The starting design is a nanobody that sits against a PqqD family protein from Sphingomonadales, with its CDR3 lying between a strand and the helices of the target.

Target sequence: MNLTDPITLSEDVVAREVGDETMLLDLASGTYFGLSTVGGRFWQFLEDGMSVTTARDRLLELFEVEAEELDADLTDLLGQLAQQGLIAVP

Starting nanobody: QVQLVESGGGLVQPGGSLRLSCAASGFNFGLSTMTWVRQAPGKGPEWIAVIKGDGTTFRTDSTKGRFTISRDNAKNTLYLQMTSLKPEDTALYYCAKFNIYISRAAYRGPGTQVTVSS

Predicted complex (target, then binder):
């Protein structure tokens, strides 16, 4: 799954902050998924209408992480979110 | 599918050495931050060491430098070199993959048992 692939956020997903982390809850299935501080910020950017690549660029400005690791982990995250039905990948 | 499989455990006498291996597949191992964790009977999990994709390592103080984490990206394999083993090192040892976006370790192996006993 490439970072440039378009994605759609599920309309049934609610994000809740739990401490410094974020919990995604799928109201349709009862599935939930825990995001770190970085993951929660990424999700917020997508909810605000940013593309994956724009959101990714914003994360590099906000956090001290290596771009290659950030991208590899983002690809993995998107795959997991899609597998859980929290995003759709055409 | 991410898969992690540990090996190299066993029964060893105090003072002995073991090298644990973790075979990884289903993800870009060379870019991933990896860790070794142990869990002794009746205790919670204890993180031992972390190695980032660039080779930077961090170790828990509890092992006092007796354990060394390393990786071979060409073989998609993570290692834990254990020396000067003590009975209190007896535990199930497993490797895990972290993802910086995810709140808990997303993947771990089933573990390999290390038993240090006379």
């Amino acid at each position: 799954m490439n970072l440039t692939d378009p994605i759609t956020l599920s309309e049934d997903v609610v994000a809740r902050e739990v401490g410094d982390e974020t919990m995604l809850l799928d109201l349709a299935s009862g599935t939930y998924f825990g995001l770190s501080t970085v993951g929660g910020r990424f999700w917020q950017f997508l909810e605000d209408g940013m593309s994956v690549t724009t959101a990714r660029d914003r994360l590099l400005e906000l956090f001290e992480v290596e771009a290659e690791e950030l991208d590899a982990d983002l690809t993995d995250l998107l795959g997991q979110l899609a597998q859980q039905g929290l995003i759709a990948v055409p | 599918q991410v898969q992690l499989v540990e090996s190299g455990g066993g029964l060893v006498q105090p003072g002995g050495s073991l090298r644990l291996s973790c075979a990884a597949s289903g993800f870009n191992f060379g870019l991933s931050t990896m860790t070794w964790v142990r869990q002794a009977p009746g205790k919670g999990p204890e993180w031992i060491a972390v190695i980032k994709g660039d080779g930077t390592t961090f170790r828990t103080d509890s092992t006092k430098g007796r354990f060394t984490i390393s990786r071979d990206n060409a073989k998609n394999t993570l290692y834990l070199q254990m020396t000067s083993l003590k009975p209190e090192d007896t535990a199930l040892y497993y490797c895990a993959k972290f993802n910086i976006y995810i709140s808990r370790a997303a993947y771990r192996g089933p573990g390999t048992q290390v038993t240090v006993s006379s």

Numbering is sequential along each chain and follows no antibody scheme. Every structure and every effect of a substitution here is computed, not measured.

In CDR3, Tyr101 reaches in among the target's Val38, Gly39, Phe42, Leu59, Leu70, Asp73, Leu74 and Leu77, flanked by the binder's Ile100 and Ile102. The backbones of Tyr101 and Ser103 hydrogen-bond to those of target Ser36 and Gly34, respectively. Along an acidic helix, binder Lys97 forms salt bridges with target Asp73 and Asp76, and Thr33 in CDR1 hydrogen-bonds to target Glu69.

All substitutions are in the binder. Each candidate is built on the best design so far, the incumbent, and compared with it.

The first candidate has tyrosine in place of Leu31 and valine in place of Ile102, and it scores far below the starting design. Leu31 in CDR1 rests on target Ala72, and Ile102 on target Phe33 and Leu77. The variant has no reliable modelled placement, so its contacts are unknown. Added bulk at 31 or lost packing at 102 could be responsible.

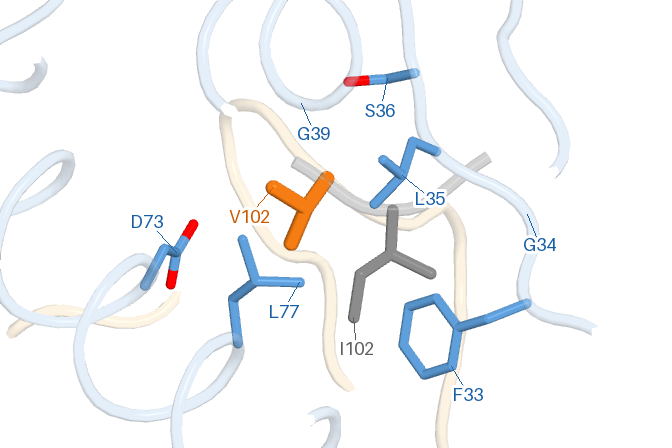
Valine in place of Ile102, overlaid on the earlier pose near target Phe33 and Leu77, with the old side chain gray, the new one orange and the target blue. Each close-up shows one of several predicted models, with close polar atoms joined by dashes; the description keeps to bonds found in a majority of the models.

Asparagine in place of Phe98, with lysine in place of Ser103, comes out behind in the prediction. Phe98 only grazes target Asp73, whereas Ser103 fits against Glu21, Gly34 and Leu35 and hydrogen-bonds to the Gly34 backbone. The new pose is uncertain, but a long lysine may suit that close fit poorly, even with a glutamate nearby.

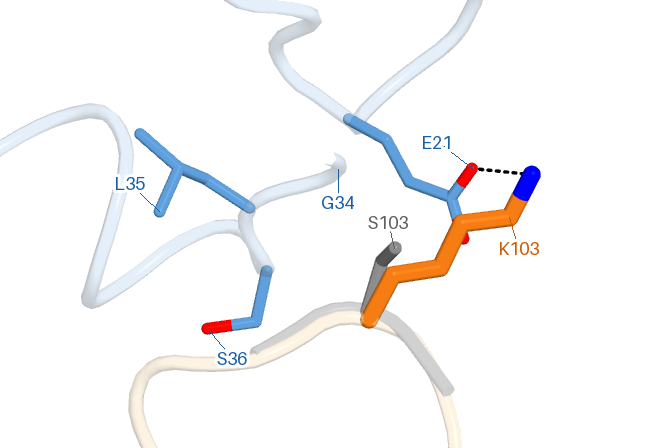
Lysine in place of Ser103, beside target Glu21, Gly34 and Leu35.

With threonine in place of Asn99 and phenylalanine in place of Tyr101, the candidate scores below the incumbent. Asn99 hydrogen-bonds to target Asp76 and the Asp73 backbone, while the Tyr101 hydroxyl bonds to the backbone of target Leu70. Phenylalanine lacks that hydroxyl and threonine has less reach than asparagine, so lost hydrogen bonds are plausible, though no dependable pose confirms it.

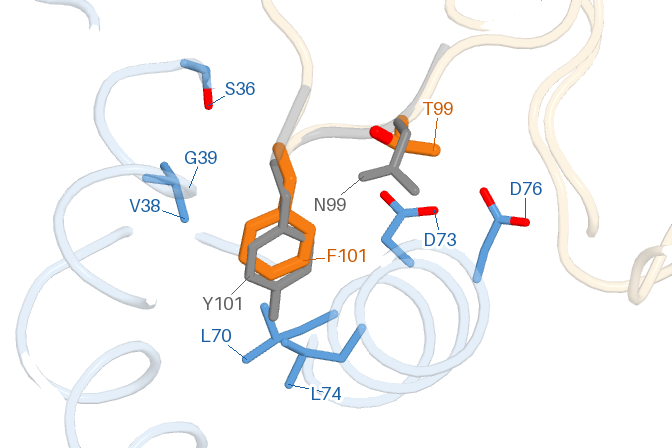
Threonine in place of Asn99 and phenylalanine in place of Tyr101, with target Leu70, Asp73 and Asp76.

Phenylalanine in place of Ser103, on its own, comes out far behind. The serine lies where the binder's backbone pairs with target Gly34. The variant cannot be placed with confidence, and the likely reading is that a large ring both removes the hydroxyl's hydrogen bond and crowds the two backbones apart.

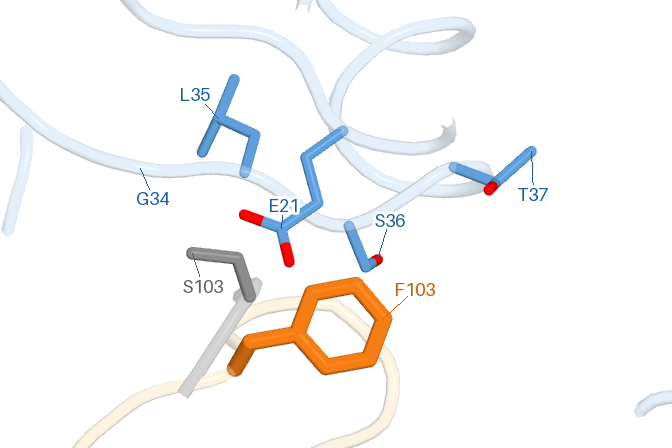
Phenylalanine in place of Ser103, near target Glu21 and Gly34 through Thr37.

Next come tyrosine in place of Asn99 and serine in place of Tyr107, which together score far below the incumbent. Both original residues hydrogen-bond to the acidic helix, Asn99 at target Asp73 and Asp76, and Tyr107 at Gln80. No clear pose emerges; tyrosine may be too large for the first site, or serine too short for the second.

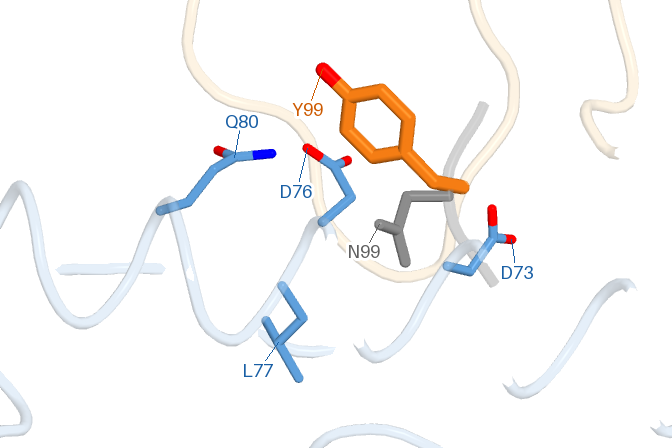
Tyrosine in place of Asn99, laid onto the earlier pose beside target Asp73, Asp76 and Gln80.

Leucine in place of Ile100 plus proline in place of Ile102 also falls far behind in the prediction. Ile100 touches target Leu70 and Asp73, and its backbone bonds to Ser36 and Asp73. The new contacts are unresolved. Proline is the likelier culprit, since it removes a backbone NH and constrains a closely fitted loop, but the pair does not isolate it.

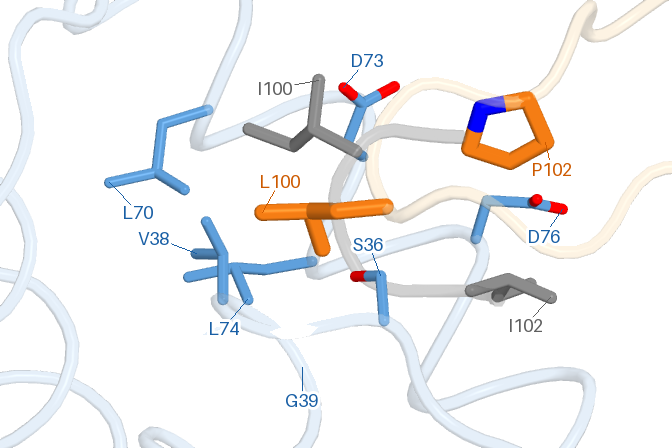
Leucine in place of Ile100 and proline in place of Ile102, with target Ser36, Leu70 and Asp73.

A candidate carrying arginine in place of Asn99 and leucine in place of Tyr101 scores below the incumbent. Arginine might be expected to suit the target aspartates that Asn99 contacts, but the model settles on no trustworthy arrangement. It may miss asparagine's hydrogen-bond geometry, and leucine probably underfills the tyrosine's pocket.

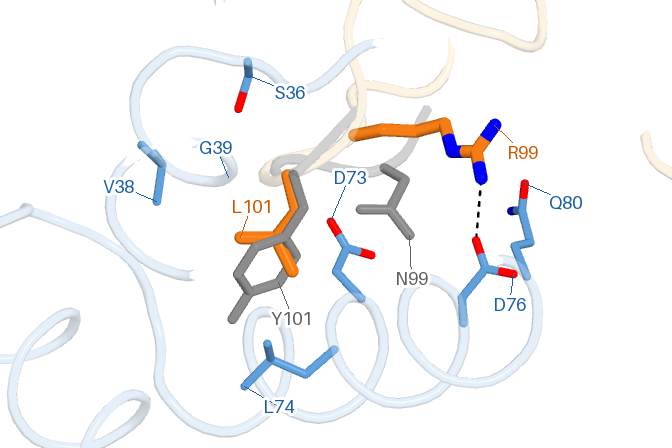
Arginine in place of Asn99 and leucine in place of Tyr101, near target Val38, Asp73 and Asp76.

Proline in place of both Leu31 and Tyr107 comes out far behind. The side chains that met target Ala72 and Gln80 are gone, and the pose becomes uncertain. Proline cannot supply tyrosine's side-chain hydrogen bond and could distort either loop.

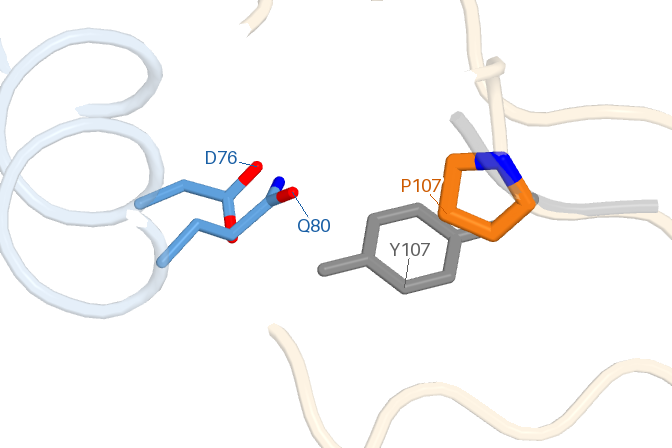
Proline in place of Tyr107, overlaid on the earlier pose with target Asp76 and Gln80.

Valine in place of Leu31, together with leucine in place of Ile100, comes out ahead in the prediction. Position 31 trades target Ala72 for Glu68 and Glu69. Leu100 keeps the backbone bonds to target Ser36 and Asp73 and the contact with Leu70, while its other packing shifts from Asp73 to Val65 and Glu69. These reshaped aliphatic side chains may fit the start of the helix better, though neither can take sole credit. Both carry forward in the new incumbent.

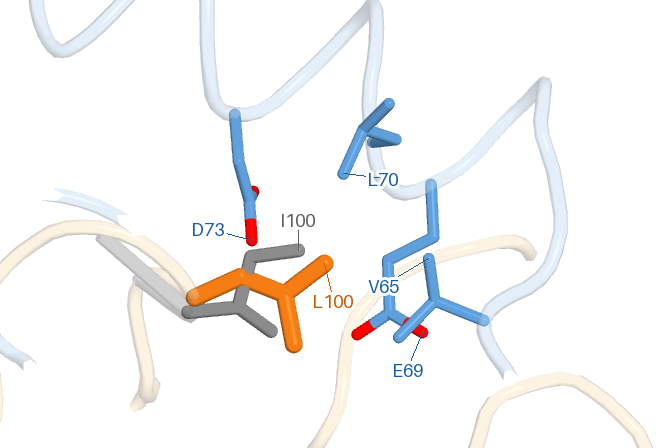
Leucine in place of Ile100, among target Val65, Glu69, Leu70 and Asp73.

On that background, tyrosine in place of Val31 and leucine in place of Ser103 score far below the incumbent. Val31 lies against target Glu68 and Glu69, and Ser103 against Gly34 and Leu35. Their replacements cannot be located reliably, but the result agrees with the earlier signs that position 103 has little room.

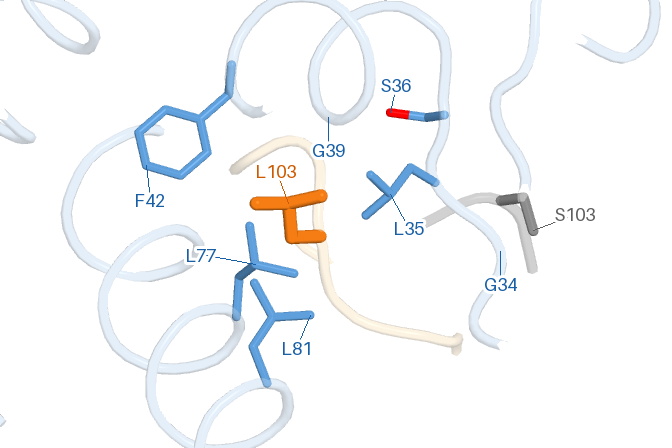
Leucine in place of Ser103, laid onto the earlier pose near target Gly34, Leu35 and Phe42.

Arginine in place of Ile102 leaves the candidate far behind in the prediction. Isoleucine covers target Phe33 and Leu77, a hydrophobic patch with little to offer a charged group. The cost of burying that charge is a reasonable explanation, although there is no firm pose to check.

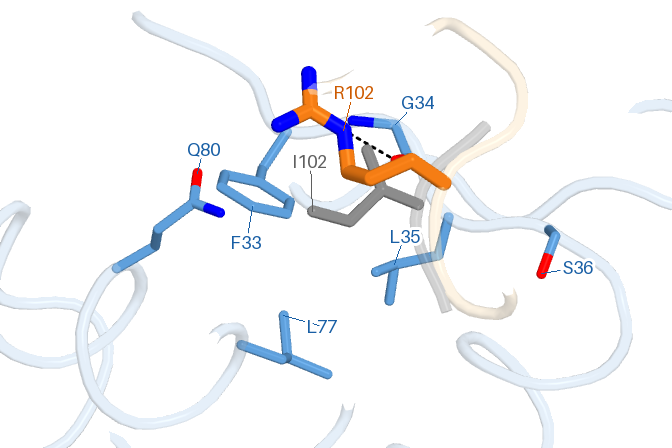
Arginine in place of Ile102, with target Phe33, Leu77 and Gln80.

With leucine in place of Gly53 and glycine in place of Arg104, the candidate scores above the incumbent. Gly53 in CDR2 has no consistent target contact, whereas Leu53 leans on target Glu66. Position 104 makes no stable contact before or after, but neighbouring Ser103 gains a hydrogen bond to target Glu21. The benefit could come from the added packing, a more flexible CDR3 or both. This becomes the incumbent.

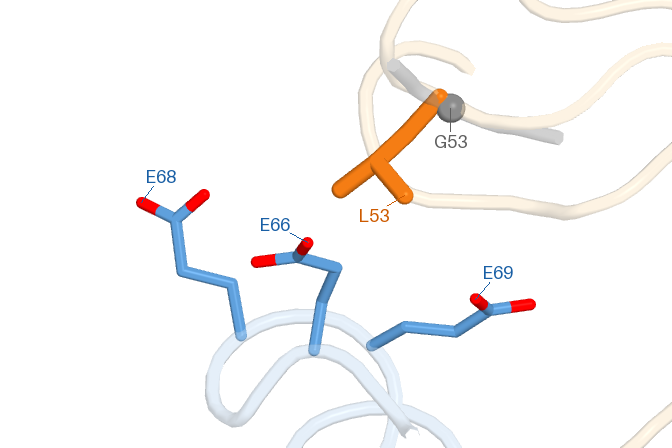
Leucine in place of Gly53, beside target Glu66, Glu68 and Glu69.

Valine in place of Ile102, now tried alone, scores far below the incumbent. Valine is just one carbon smaller, yet the complex is no longer modelled with confidence. This suggests that covering target Phe33 and Leu77 takes isoleucine's reach as well as its hydrophobicity.

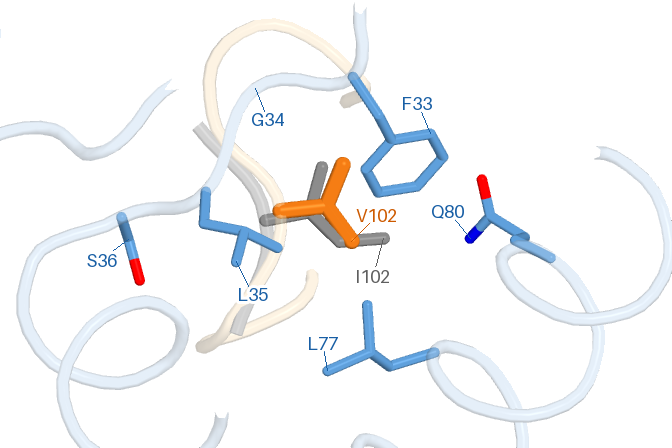
Valine in place of Ile102, near target Phe33, Leu35 and Leu77.

Pairing valine in place of Leu53 with glycine in place of Tyr107 puts the candidate far behind. In the incumbent, Leu53 meets target Glu66, and Tyr107 now rests on Asp76 and hydrogen-bonds to both Asp76 and Gln80. The new geometry is unclear, but glycine has no side chain to do that work, and valine may fall short of Glu66.

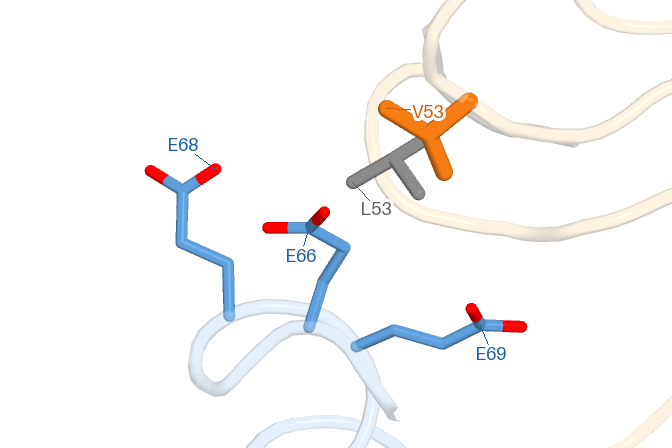
Valine in place of Leu53, overlaid on the earlier pose with target Glu66, Glu68 and Glu69.

Glycine in place of Tyr101 scores far below the incumbent. It deletes the ring that sits among target Val38, Phe42 and the surrounding leucines, along with the hydroxyl that bonds to Leu70. No convincing pose remains, presumably because the main hydrophobic anchor is gone.

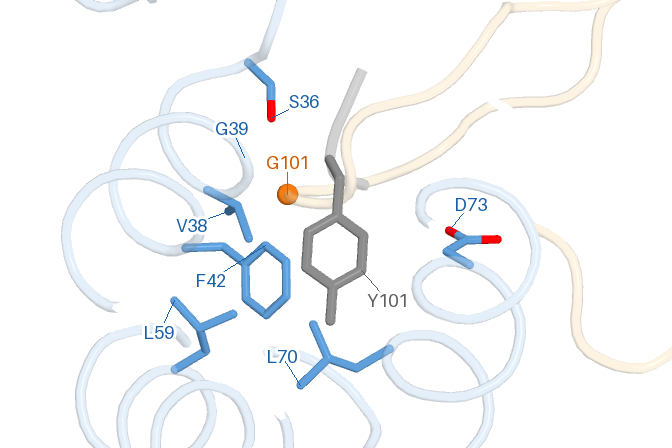
Glycine in place of Tyr101, laid onto the earlier pose among target Val38, Phe42, Leu59 and Leu70.

Asparagine in place of Leu53 and lysine in place of Tyr107 come out far behind in the prediction. In principle, both could make polar contacts where the originals touch target Glu66 and Asp76, but the model finds no secure placement. Polarity or complementary charge apparently does not make up for lost shape at one or both sites.

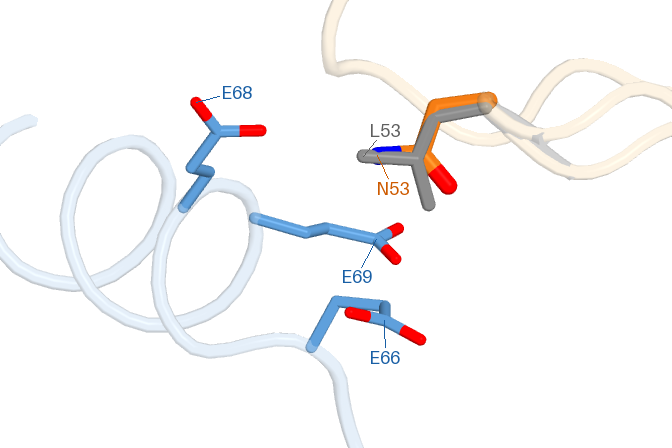
Asparagine in place of Leu53, superimposed on the earlier pose near target Glu66, Glu68 and Glu69.

Isoleucine in place of Phe98 scores above the incumbent and is kept. Old and new side chains alike only brush target Asp73, so the contacts do not explain the gain.

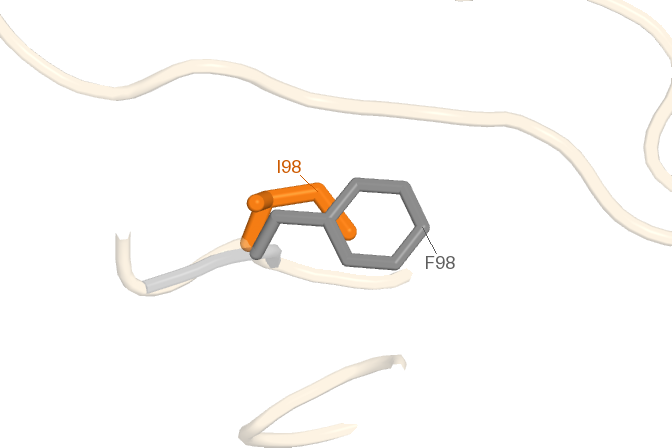
Isoleucine in place of Phe98, with no target residue near enough to be drawn.

That candidate is the best overall and comes out far ahead of the start, with a confidently predicted interface. It carries Val31, Leu53, Ile98, Leu100 and Gly104.

Final nanobody: QVQLVESGGGLVQPGGSLRLSCAASGFNFGVSTMTWVRQAPGKGPEWIAVIKLDGTTFRTDSTKGRFTISRDNAKNTLYLQMTSLKPEDTALYYCAKINLYISGAAYRGPGTQVTVSS

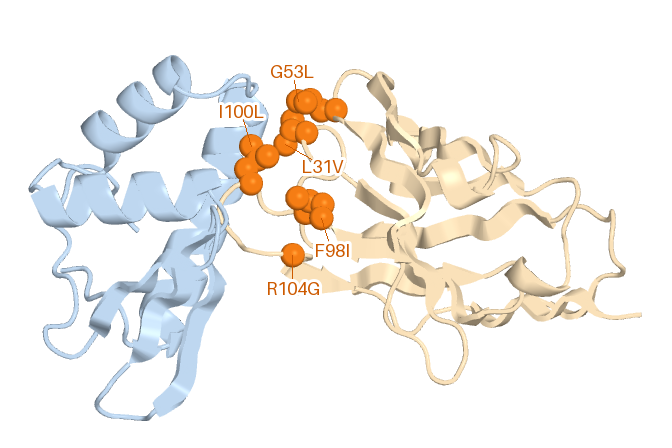
The whole final complex, with the target pale blue, the binder pale orange and the side chains that differ from the start as orange spheres.

Against this target, the predictions favor a closely fitted CDR3: tyrosine at 101 to fill the hydrophobic pocket, isoleucine at 102 over target Phe33 and Leu77, and a small serine at 103 beside the strand. Along the acidic helix, they favor keeping the binder's Asn99 and Tyr107, although these were only changed in pairs. Binder Thr33 and Lys97 add polar contacts there but were never varied.

Toward the target's Val65 to Glu69 stretch, the best design uses aliphatic side chains at 31, 53 and 100, which can pack against the carbon portions of glutamates. Isoleucine at 98 is favored and glycine at 104 accompanies a gain, though neither has a clear contact role. The predictions argue against bulk at 103, a shorter or charged residue at 102 and an emptied pocket at 101, and more tentatively against prolines in the contacting loops or giving up the tyrosine at 107.